The target was the PpiC domain of the chaperone SurA from Colwellia psychrerythraea.

Target sequence: NVEYHLGHILIEFPADASQEDLAAAKTRATKVVELLNDGSDFAKIAITSSGDANALKGGDLGWKNINEMPTLFSELINDKPKDTIVGPIRTGLGYSIVKVLD

Starting antibody Fv, numbered sequentially along each of VH and VL: VH: EVQLVESGGGLVQPGGSLRLSCAASGFTIDGYPMNWVRQAPGKGLEWVGEITSKSDGGTTHYAESVKGRFTISRDDSKNSLYLQMNSLKTEDTAVYYCARAFGGRPRPPKRSNYRDPWGQGTTVTVSS VL: DIVMTQTPLSLSVTPGQPASISCKSSQSLLIFNRNTGLNWVLQKPGQSPQRLIYETSKRDSGVPDRFSGSGSGTDFTLKISRVEAEDVGVYYCMQNLDLLTFGQGTKLEIK

The predicted pose of the binder on its target:
């Protein structure tokens, strides 16, 4: 049971998203990844940009077991070193961006 | 009105090839991942494959049963999706539908009875 | 690939009575804590498939409120509170978290 301390940013689009909504979400997700790769603080970006419930905690998911998440995520996270940014990952709710915090 | 219309089906011998088309109207496909789904006679729905939007790289993914034989492409300027089927087998006999992969609908002037677009299908029969 | 397993595969219901269909996925359909990937699709006789439920419990436009979806993670249920004659057809669960896969289908008939 391998666990990772993860941060998560969800750039969501509504279930009835228009073409414009989808394009805007992609643009925001891409910009967020660029900012993070340029050294911006993950927690601050999560507070301002994430639609996920943990946004106010800086995107902190706590410790997550690699074997209990969908392979869509686990295959990209497994064996990544601390501070790796993964994403944007397209899902049915939007784009997920994950940081390996530990 | 949002519509997908499949065409190009027909009778073909095993080992043959066929190209299916899907024309979209009432929305533009360029922001959406698009899918092919098939249904063998008397059987359930089976996903065939997807192609992601151009902005997501236009990448394709296929069900194991068709991988290496089928190729999905899109032409966003013609608002169309294609399925090239090679090395056809009798097991490929089915009605083929094109579909958008997930939620989202065009922003309509009216909101009644929106149905996520599935085409009416085009029939492929692979038989000697 | 995420495998979807549906039970029962066939269901015969007296009009006005409830119906329930179960669907189980081989992987969690949660985006961490967000429930996202489970849809229900109905194919009426002679028609193309149409989506009824998305995001596990949300009804698509025009779908009567006698249809309800529930579940989380790997276990999901579609309920019809009072089956009507127009509800006949084959019901599929479908995940769209990672690619797109369907359950085997449940044929609903009126007895």
């Amino acid at each position: 049971n391998v666990e990772y301390h993860l941060g998560h940013i969800l750039i969501e689009f509504p279930a009835d998203a228009s073409q414009e909504d989808l394009a805007a979400a992609k643009t925001r997700a891409t910009k967020v990844v660029e900012l993070l790769n340029d050294g911006s603080d993950f927690a601050k970006i999560a507070i301002t940009s994430s639609g996920d419930a943990n946004a106010l905690k800086g995107g902190d998911l706590g410790w997550k077991n690699i074997n209990e998440m969908p392979t869509l995520f686990s295959e990209l996270i497994n064996d990544k070193p601390k501070d790796t940014i993964v994403g944007p990952i397209r899902t049915g709710l939007g784009y997920s961006i994950v940081k390996v915090l530990d | 009105e949002v519509q997908l219309v499949e065409s190009g089906g027909g009778l073909v011998q095993p080992g043959g090839s066929l190209r299916l088309s899907c024309a979209a109207s009432g929305f533009t496909i360029d922001g959406y991942p698009m899918n092919w789904v098939r249904q063998a006679p008397g059987k359930g729905l089976e996903w065939v494959g997807e192609i992601t939007s151009k902005s997501d790289g236009g990448t394709t993914h296929y069900a194991e049963s068709v991988k290496g034989r089928f190729t999905i492409s899109r032409d966003d300027s013609k608002n169309s999706l294609y399925l090239q089927m090679n090395s056809l087998k009798t097991e490929d006999t089915a009605v083929y539908y094109c579909a958008r992969a997930f939620g989202g609908r065009p922003r309509p002037p009216k909101r009644s009875n929106y149905r996520d677009p599935w085409g009416q299908g085009t029939t492929v029969t692979v038989s000697s | 690939d995420i495998v979807m397993t549906q039970t029962p595969l066939s269901l015969s219901v007296t009009p006005g009575q409830p119906a329930s269909i179960s669907c189980k996925s081989s992987q969690s359909l949660l985006i961490f804590n967000r429930n996202t990937g489970l849809n229900w699709v109905l194919q009426k006789p002679g028609q193309s498939p149409q989506r009824l439920i998305y995001e596990t419990s949300k009804r698509d436009s025009g779908v009567p409120d006698r249809f309800s979806g529930s579940g989380s993670g790997t276990d999901f249920t579609l309920k019809i509170s009072r089956v009507e004659a127009e509800d006949v057809g084959v019901y599929y669960c479908m995940q769209n978290l990672d690619l797109l896969t369907f359950g085997q289908g449940t044929k609903l008939e009126i007895k």

All structures and outcomes described here were computational predictions, and none was tested by experiment.

## Variant 1

The first swap modeled was VL p.Asn35Arg, and it appeared to enhance binding. In CDR-L1, Asn35 had made no stable target contact, whereas arginine formed a salt bridge with target Glu12, lay against target Leu93 and hydrogen-bonded to its backbone. Its length and positive charge probably suited this acidic site, outweighing the loss of a salt bridge between VH Asp56 and target Arg90. This variant became the template, the design on which further swaps were made.

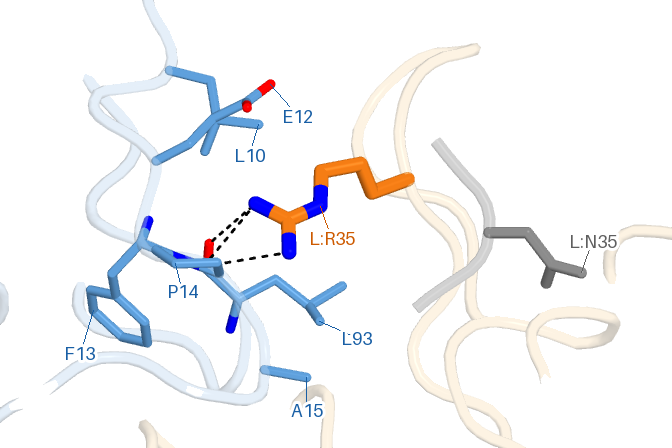
VL p.Asn35Arg, with the old side chain in gray, the new one in orange and target residues, including Leu10, Glu12 and Leu93, in blue. Throughout, dashed lines are the polar contacts of just the one model drawn; the discussion ignores those that don't recur across predictions.

## Variant 2

VL p.Phe32Leu produced weaker predicted binding. This CDR-L1 phenylalanine had occupied a largely hydrophobic patch formed by target Leu6, His8, Leu61, Met69 and Phe73. Leucine stayed there but exchanged target Leu6 for Val98, while VL Arg35 lost its hold on target Leu93. Either the smaller side chain or the disturbance nearby may have been costly in this setting. The template was kept.

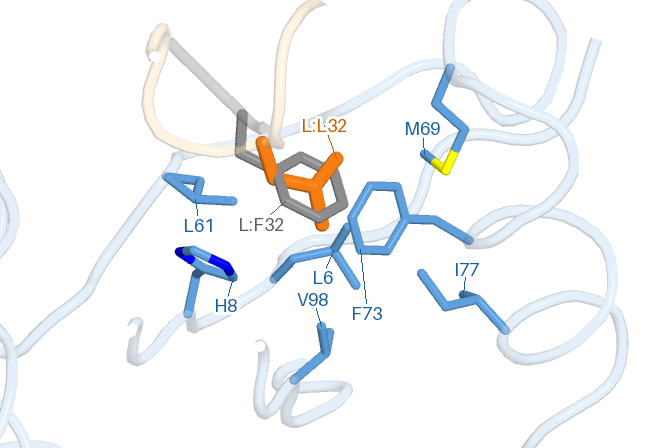
VL p.Phe32Leu among target Leu6, His8, Leu61, Met69, Phe73 and Val98.

## Variant 3

Between the template and a variant carrying VH p.Thr28Tyr, p.Phe102Gln and p.Gly104Met with VL p.Ile31Phe, the better predicted binder was the template, by far. VH Thr28 had hydrogen-bonded to target Gln19, and VL Ile31 had rested against target Phe73, Thr91 and Leu93, while the two CDR-H3 residues had only grazed the surface. Larger side chains may have crowded the interface, but the variant could not be placed reliably, so no single swap could be blamed.

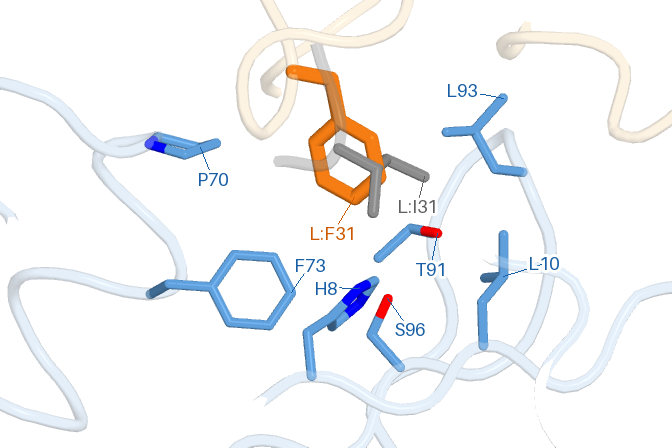
VL p.Ile31Phe near target Phe73, Thr91 and Leu93.

## Variant 4

Applied together, VH p.Asp56Trp, p.Phe102Tyr, p.Gly104Met and p.Arg105His were predicted to be roughly neutral for binding. In CDR-H2, Trp56 gave up the salt bridge to target Lys26 but lay across target Lys26, Pro88 and Tyr95, keeping a hydrogen bond to the last. In CDR-H3, His105 engaged target Ala15, while Tyr102 and Met104 made little or no contact. The binder shifted, and new packing seemed to offset what was lost. The template was unchanged.

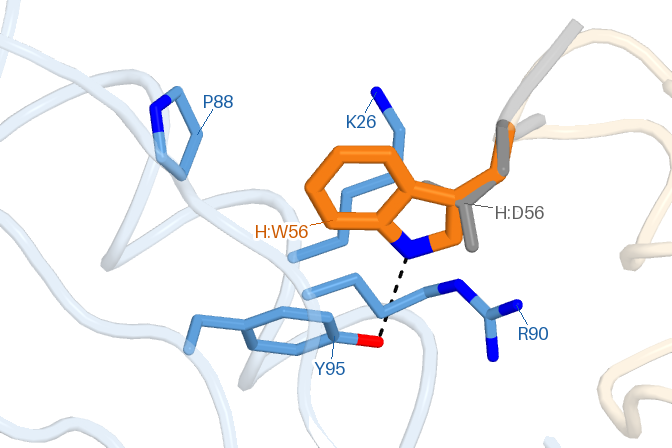
VH p.Asp56Trp beside target Lys26, Pro88, Arg90 and Tyr95.

## Variant 5

Predicted affinity for VH p.Phe102Val with VL p.Leu30Lys and p.Ile31Val was compromised. VH Val102 gained contact with target Phe13 and Ala15. However, VL Val31 kept only target Leu93, losing Phe73 and Thr91, and VL Lys30 lost the leucine's light touch on target Pro70 and Phe73. The salt bridge to target Arg90 also passed from VH Glu50 to VH Asp56. The contributions could not be separated, and the set was dropped.

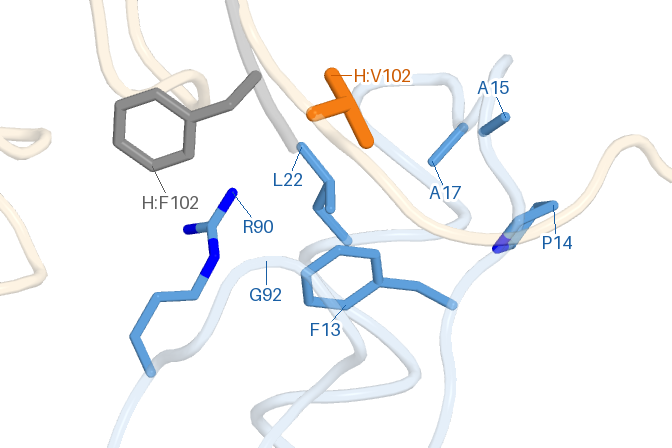
VH p.Phe102Val near target Phe13, Ala15 and Gly92.

## Variant 6

When VH p.Tyr32Trp and p.Asp56Glu were modeled with VL p.Gln27Gly, they appeared to impair binding severely, and the template was retained. All three original residues had combined packing with hydrogen bonds: VH Tyr32 around target Gln19, VH Asp56 at target Lys26 and Tyr95, and VL Gln27 at target Thr71. No dependable arrangement of the complex emerged, perhaps because separate anchors had been disturbed at once.

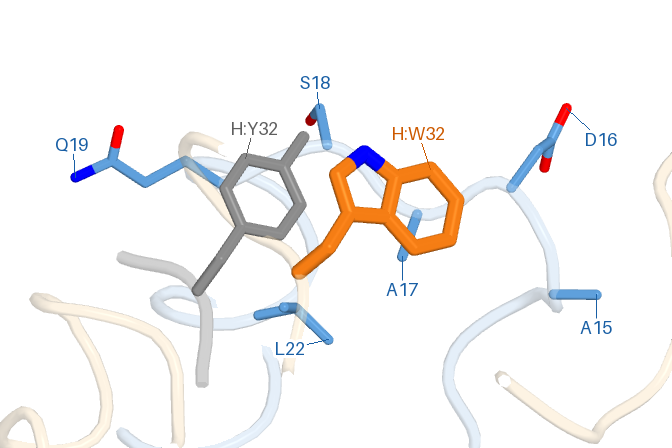
VH p.Tyr32Trp beside target Ser18, Gln19 and Leu22.

## Variant 7

VL p.Asn33Gly gave weaker computed binding and was not adopted. The CDR-L1 asparagine had lacked a stable partner, and glycine only brushed target Asp52, Ala53, Asn54 and Leu61, so local contacts did not explain the decline. The effect may have been indirect, since VH Glu50 lost its salt bridge to target Arg90 and VL Arg35 its hydrogen bond to target Leu93.

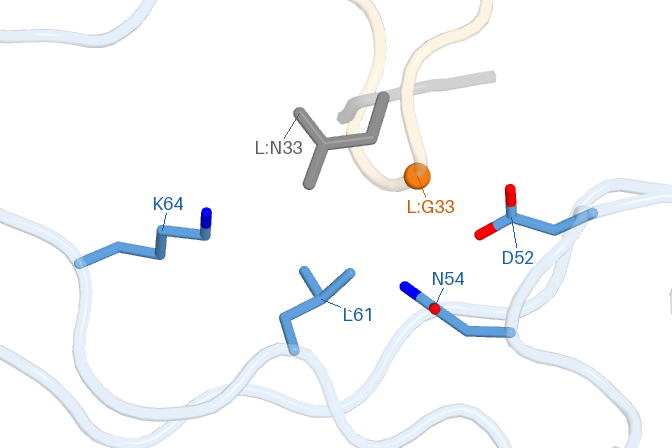
VL p.Asn33Gly near target Asp52, Asn54 and Leu61.

## Variant 8

Of the template and the variant with VH p.Tyr32Ser and p.Gly103Phe, neither was clearly the better predicted binder. Serine surrendered the CDR-H1 tyrosine's close fit against target Ser18, Gln19 and Leu22. In CDR-H3, where glycine had made only a glancing contact, Phe103 met target Phe13, Arg90, Thr91 and Gly92 and formed a main-chain hydrogen bond with target Ala15. One loop plausibly compensated for the other. The template stood.

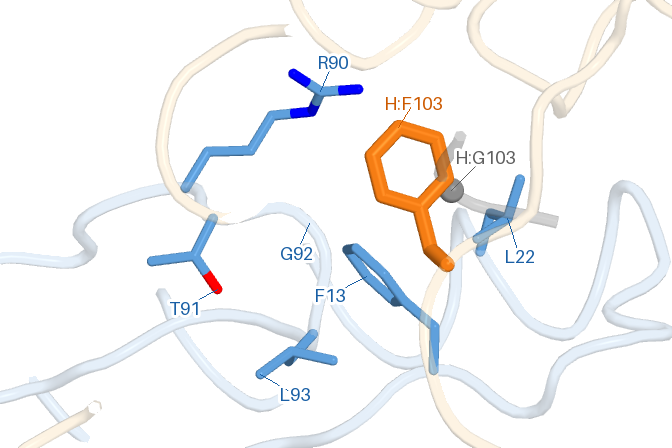
VH p.Gly103Phe among target Phe13, Arg90, Thr91 and Gly92.

## Variant 9

Introduced into CDR-L1, VL p.Ile31Val, p.Asn33Gly, p.Arg34Gly and p.Gly37Ala were predicted to benefit binding. Direct contacts did not account for this: VL Val31 retained only target Leu93, VL Gly34 lost a salt bridge to target Asp52, and the other two residues made little or no contact. Nearby, however, VL Phe32 reached target Ile77 and VL Leu97 reached target Phe73.

A less bulky, more flexible loop may have let these hydrophobic neighbors settle more closely. The swaps at VL 31 and 33 had appeared in weaker variants, which suggested that context mattered. All four entered the template.

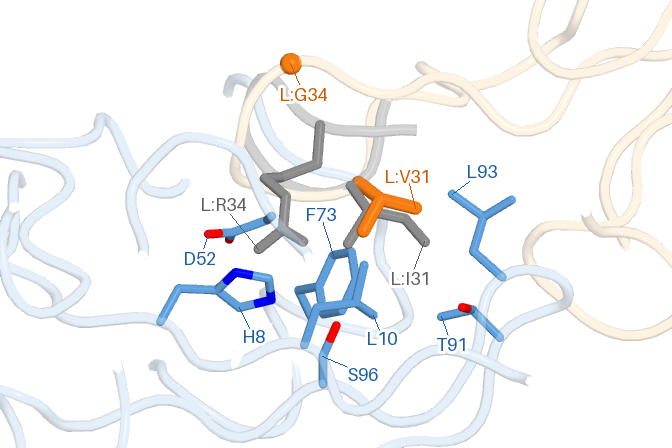
VL p.Ile31Val and p.Arg34Gly with target Asp52, Phe73, Thr91 and Leu93.

## Variant 10

With VH p.Asp30Ser, p.Thr52Glu and p.Phe102Val plus VL p.Arg35Leu, expected affinity was heavily compromised, and the template was kept. The complex was too uncertain for new contacts to be assigned. VH Asp30 and Thr52 had been marginal at the interface, and VH Phe102 had leaned on target Phe13. VL Arg35 had contacted target Leu10 and paired with target Glu12. Leucine could not supply that charge, a plausible cause that this variant did not isolate.

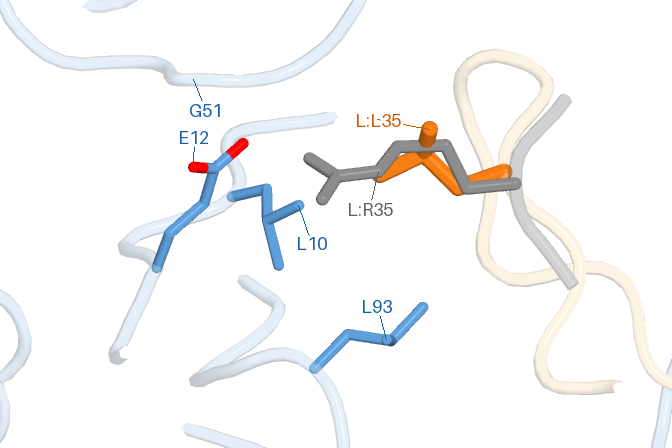
VL p.Arg35Leu near target Leu10, Glu12, Gly51 and Leu93.

## Variant 11

Modeled here were VH p.Ile29Val and p.Thr52Glu with VL p.Phe32Leu, which appeared to enhance binding slightly. As before, VH position 29 made no stable contact and position 52 only skimmed target Arg90. VL Leu32 kept target His8, Leu61, Met69 and Phe73 but lost Leu6, Ile77 and Val98.

The gain may have arisen elsewhere, as VH Arg107 met target Pro14, VH Tyr114 met target Asp16 and the VL Gly33 backbone hydrogen-bonded to target His8. Leucine at VL 32, unfavorable alone in variant 2, was thus tolerated in this setting. The variant became the template.

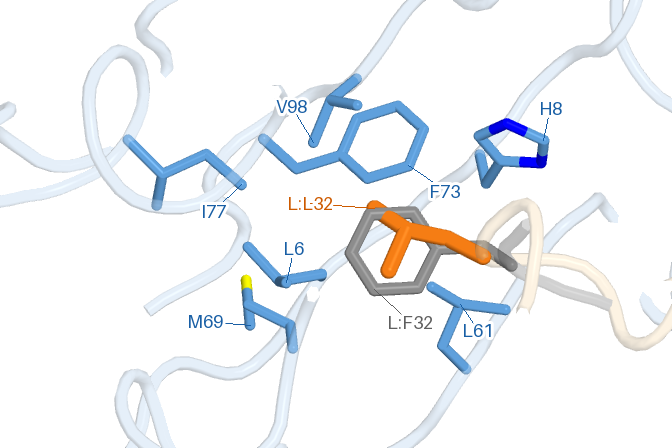
VL p.Phe32Leu with target His8, Leu61, Met69, Phe73 and Ile77.

## Variant 12

VH p.Gly104Val with VL p.Gly33His and p.Leu97Ile produced much weaker predicted binding. In CDR-L3, Leu97 had spanned target Pro70, Leu72, Phe73 and Thr91, whereas isoleucine, branched closer to the backbone, lost Leu72 and Phe73. VL His33 exchanged a backbone hydrogen bond to target His8 for contacts with target Asn54 and Leu61. VH Val104 reached target Leu93 and bonded to the target Ala15 backbone in place of VH Arg105. Poorer hydrophobic fit or the loss of flexible glycines may have outweighed the additions. None was carried forward.

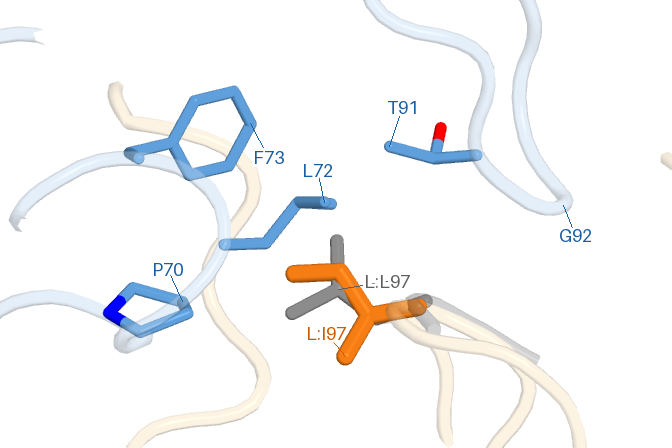
VL p.Leu97Ile beside target Pro70, Leu72, Phe73 and Thr91.

## Variant 13

Compared with a variant bearing VH p.Glu52Asp and p.Arg107Val plus VL p.Gln27His, the template remained much the better predicted binder. VH Asp52 gained a salt bridge to target Arg90, but VH Val107 lost all of the arginine's stable contacts, including salt bridges to target Asp16 and Asp21. VL His27 also lost the glutamine's hydrogen bonds to the side chain and backbone of target Thr71. These combined losses probably exceeded the gain.

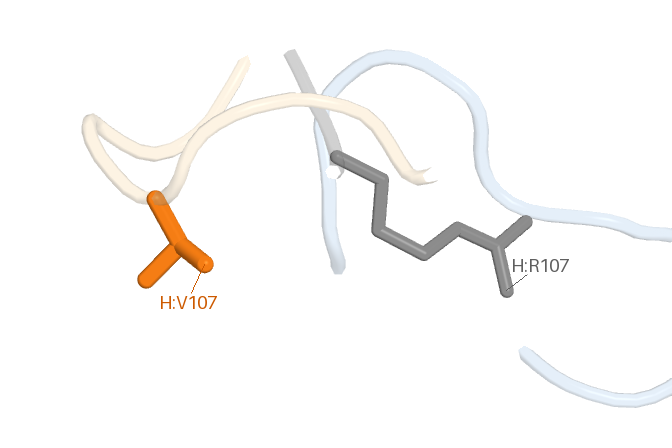
VH p.Arg107Val, with the old binder superimposed on the new pose and no target residue near enough to be drawn.

## Variant 14

Applied to CDR-H3, VH p.Phe102Val and p.Pro109Gly were predicted to be beneficial for binding. Val102 kept the contact with target Phe13 and added target Leu22, while position 109 had no stable contact before or after. Removing the rigid proline may have helped the loop seat valine on this hydrophobic surface, although some hydrogen bonds were lost elsewhere. The same valine had appeared in weaker variants 5 and 10, and neither swap could be credited alone. Both joined the template.

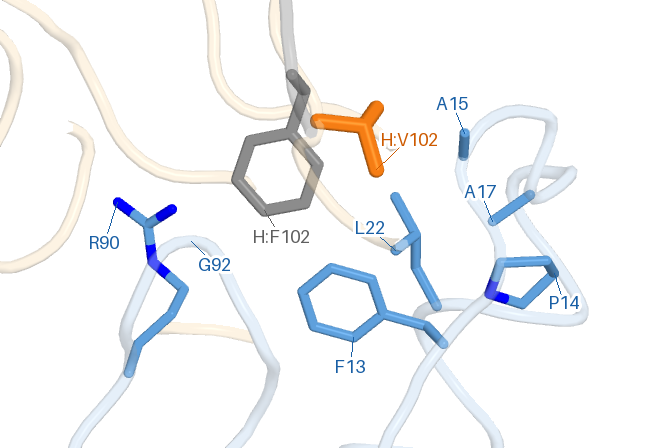
VH p.Phe102Val with target Phe13, Ala15 and Leu22.

## Variant 15

Computed affinity for VH p.Gly31Gln, p.Ser55Trp and p.Arg107Trp was essentially unaltered. VH Gln31 made firmer contact with target Gln19, and VH Trp55 preserved a backbone hydrogen bond to target Lys26. VH Trp107 traded the salt bridges to target Asp16 and Asp21 for packing along target Glu12, Phe13 and Pro14. Added surface contact may have balanced the lost charge pairing. The template was retained.

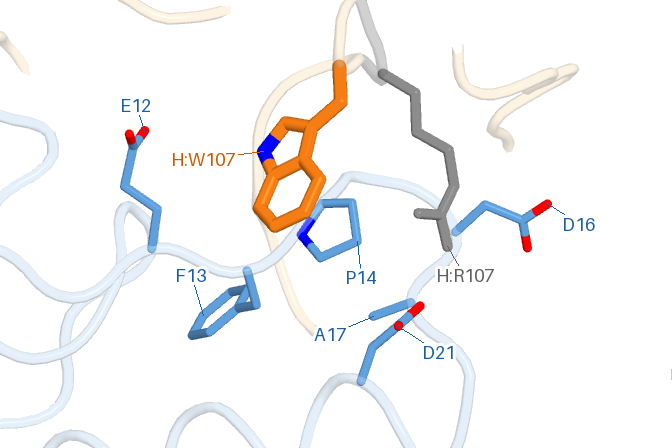
VH p.Arg107Trp near target Glu12, Phe13, Pro14, Asp16 and Asp21.

## Variant 16

As modeled, VH p.Tyr32Ser, p.Gly103Val and p.Arg107Asn appeared to leave binding about the same. VH Ser32 again lost most of the tyrosine's contacts, while VH Val103 took over target Phe13 and Leu22 from VH Val102. VH Asn107 lacked the salt bridges but stayed against target Ala15 and Asp16. New contacts from VH Thr28 to target Gln19 and from VH Arg105 to target Phe13 and Ala15 may have made up the difference. The template did not change.

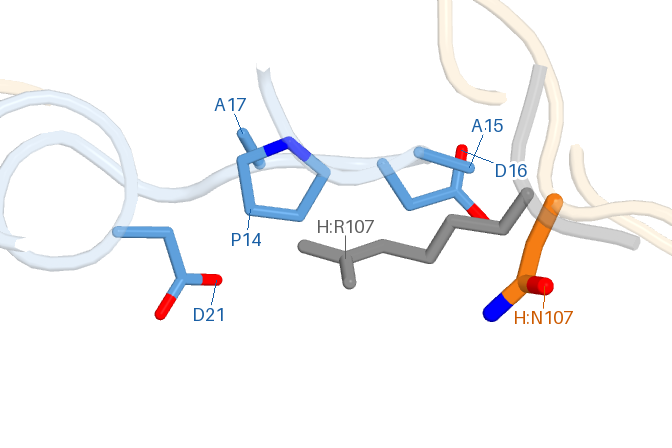
VH p.Arg107Asn beside target Pro14, Ala15, Asp16 and Asp21.

## Variant 17

VH p.Tyr32Leu yielded weaker predicted binding and was not kept. Leucine contacted target Ala17 and Leu22 but lost the tyrosine's packing against target Ser18 and Gln19 and its hydrogen bond to the Gln19 backbone. The salt bridge from VH Asp56 to target Arg90 also disappeared. A hydroxyl-bearing ring seemed to suit the start of this target helix, and its removal had been tolerated only in variants that also enlarged VH position 103.

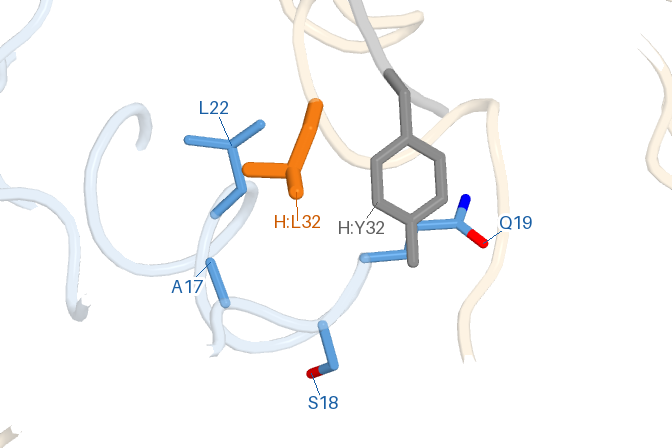
VH p.Tyr32Leu with target Ala17, Ser18, Gln19 and Leu22.

## Final design and target preferences

The best design was variant 14, which had a confidently modeled interface and was predicted to bind far better than the starting Fv. It carried VH p.Ile29Val, p.Thr52Glu, p.Phe102Val and p.Pro109Gly, and VL p.Ile31Val, p.Phe32Leu, p.Asn33Gly, p.Arg34Gly, p.Asn35Arg and p.Gly37Ala.

Final sequence: VH: EVQLVESGGGLVQPGGSLRLSCAASGFTVDGYPMNWVRQAPGKGLEWVGEIESKSDGGTTHYAESVKGRFTISRDDSKNSLYLQMNSLKTEDTAVYYCARAVGGRPRPGKRSNYRDPWGQGTTVTVSS VL: DIVMTQTPLSLSVTPGQPASISCKSSQSLLVLGGRTALNWVLQKPGQSPQRLIYETSKRDSGVPDRFSGSGSGTDFTLKISRVEAEDVGVYYCMQNLDLLTFGQGTKLEIK

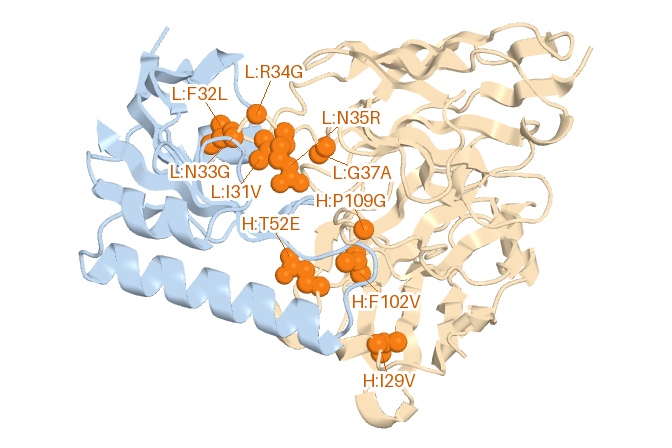
The final complex, with the target in pale blue, the binder in pale orange and side chains that differ from the start as orange spheres.

The predictions favored hydrophobic packing supported by charge pairs and hydrogen bonds. Leucine or phenylalanine at VL 32, depending on context, covered the patch around target Leu61, Met69 and Phe73. VL Leu97 covered target Pro70, Leu72 and Phe73, and VH Val102, introduced with VH Gly109, covered target Phe13 and Leu22. Among polar positions, the clearest preference was for arginine at VL 35 opposite target Glu12, the only swap that improved predicted binding on its own. The favored design also kept VL Gln27 at target Thr71, VH Tyr32 at target Gln19, and acidic VH Glu50 and Asp56 facing the basic site formed by target Lys26 and Arg90. VH Arg107 paired with target Asp16 and Asp21, although tryptophan and asparagine, which maintained target contact, were tolerated in combinations.

The predictions disfavored leucine at VH 32. With less certainty about the individual swaps, they also disfavored combinations that removed VL Gln27, Arg35 or Leu97, or put bulky rings at VL 31 or 33. Small residues at VL 31, 33 and 34 were favored when introduced together, along with VL Ala37.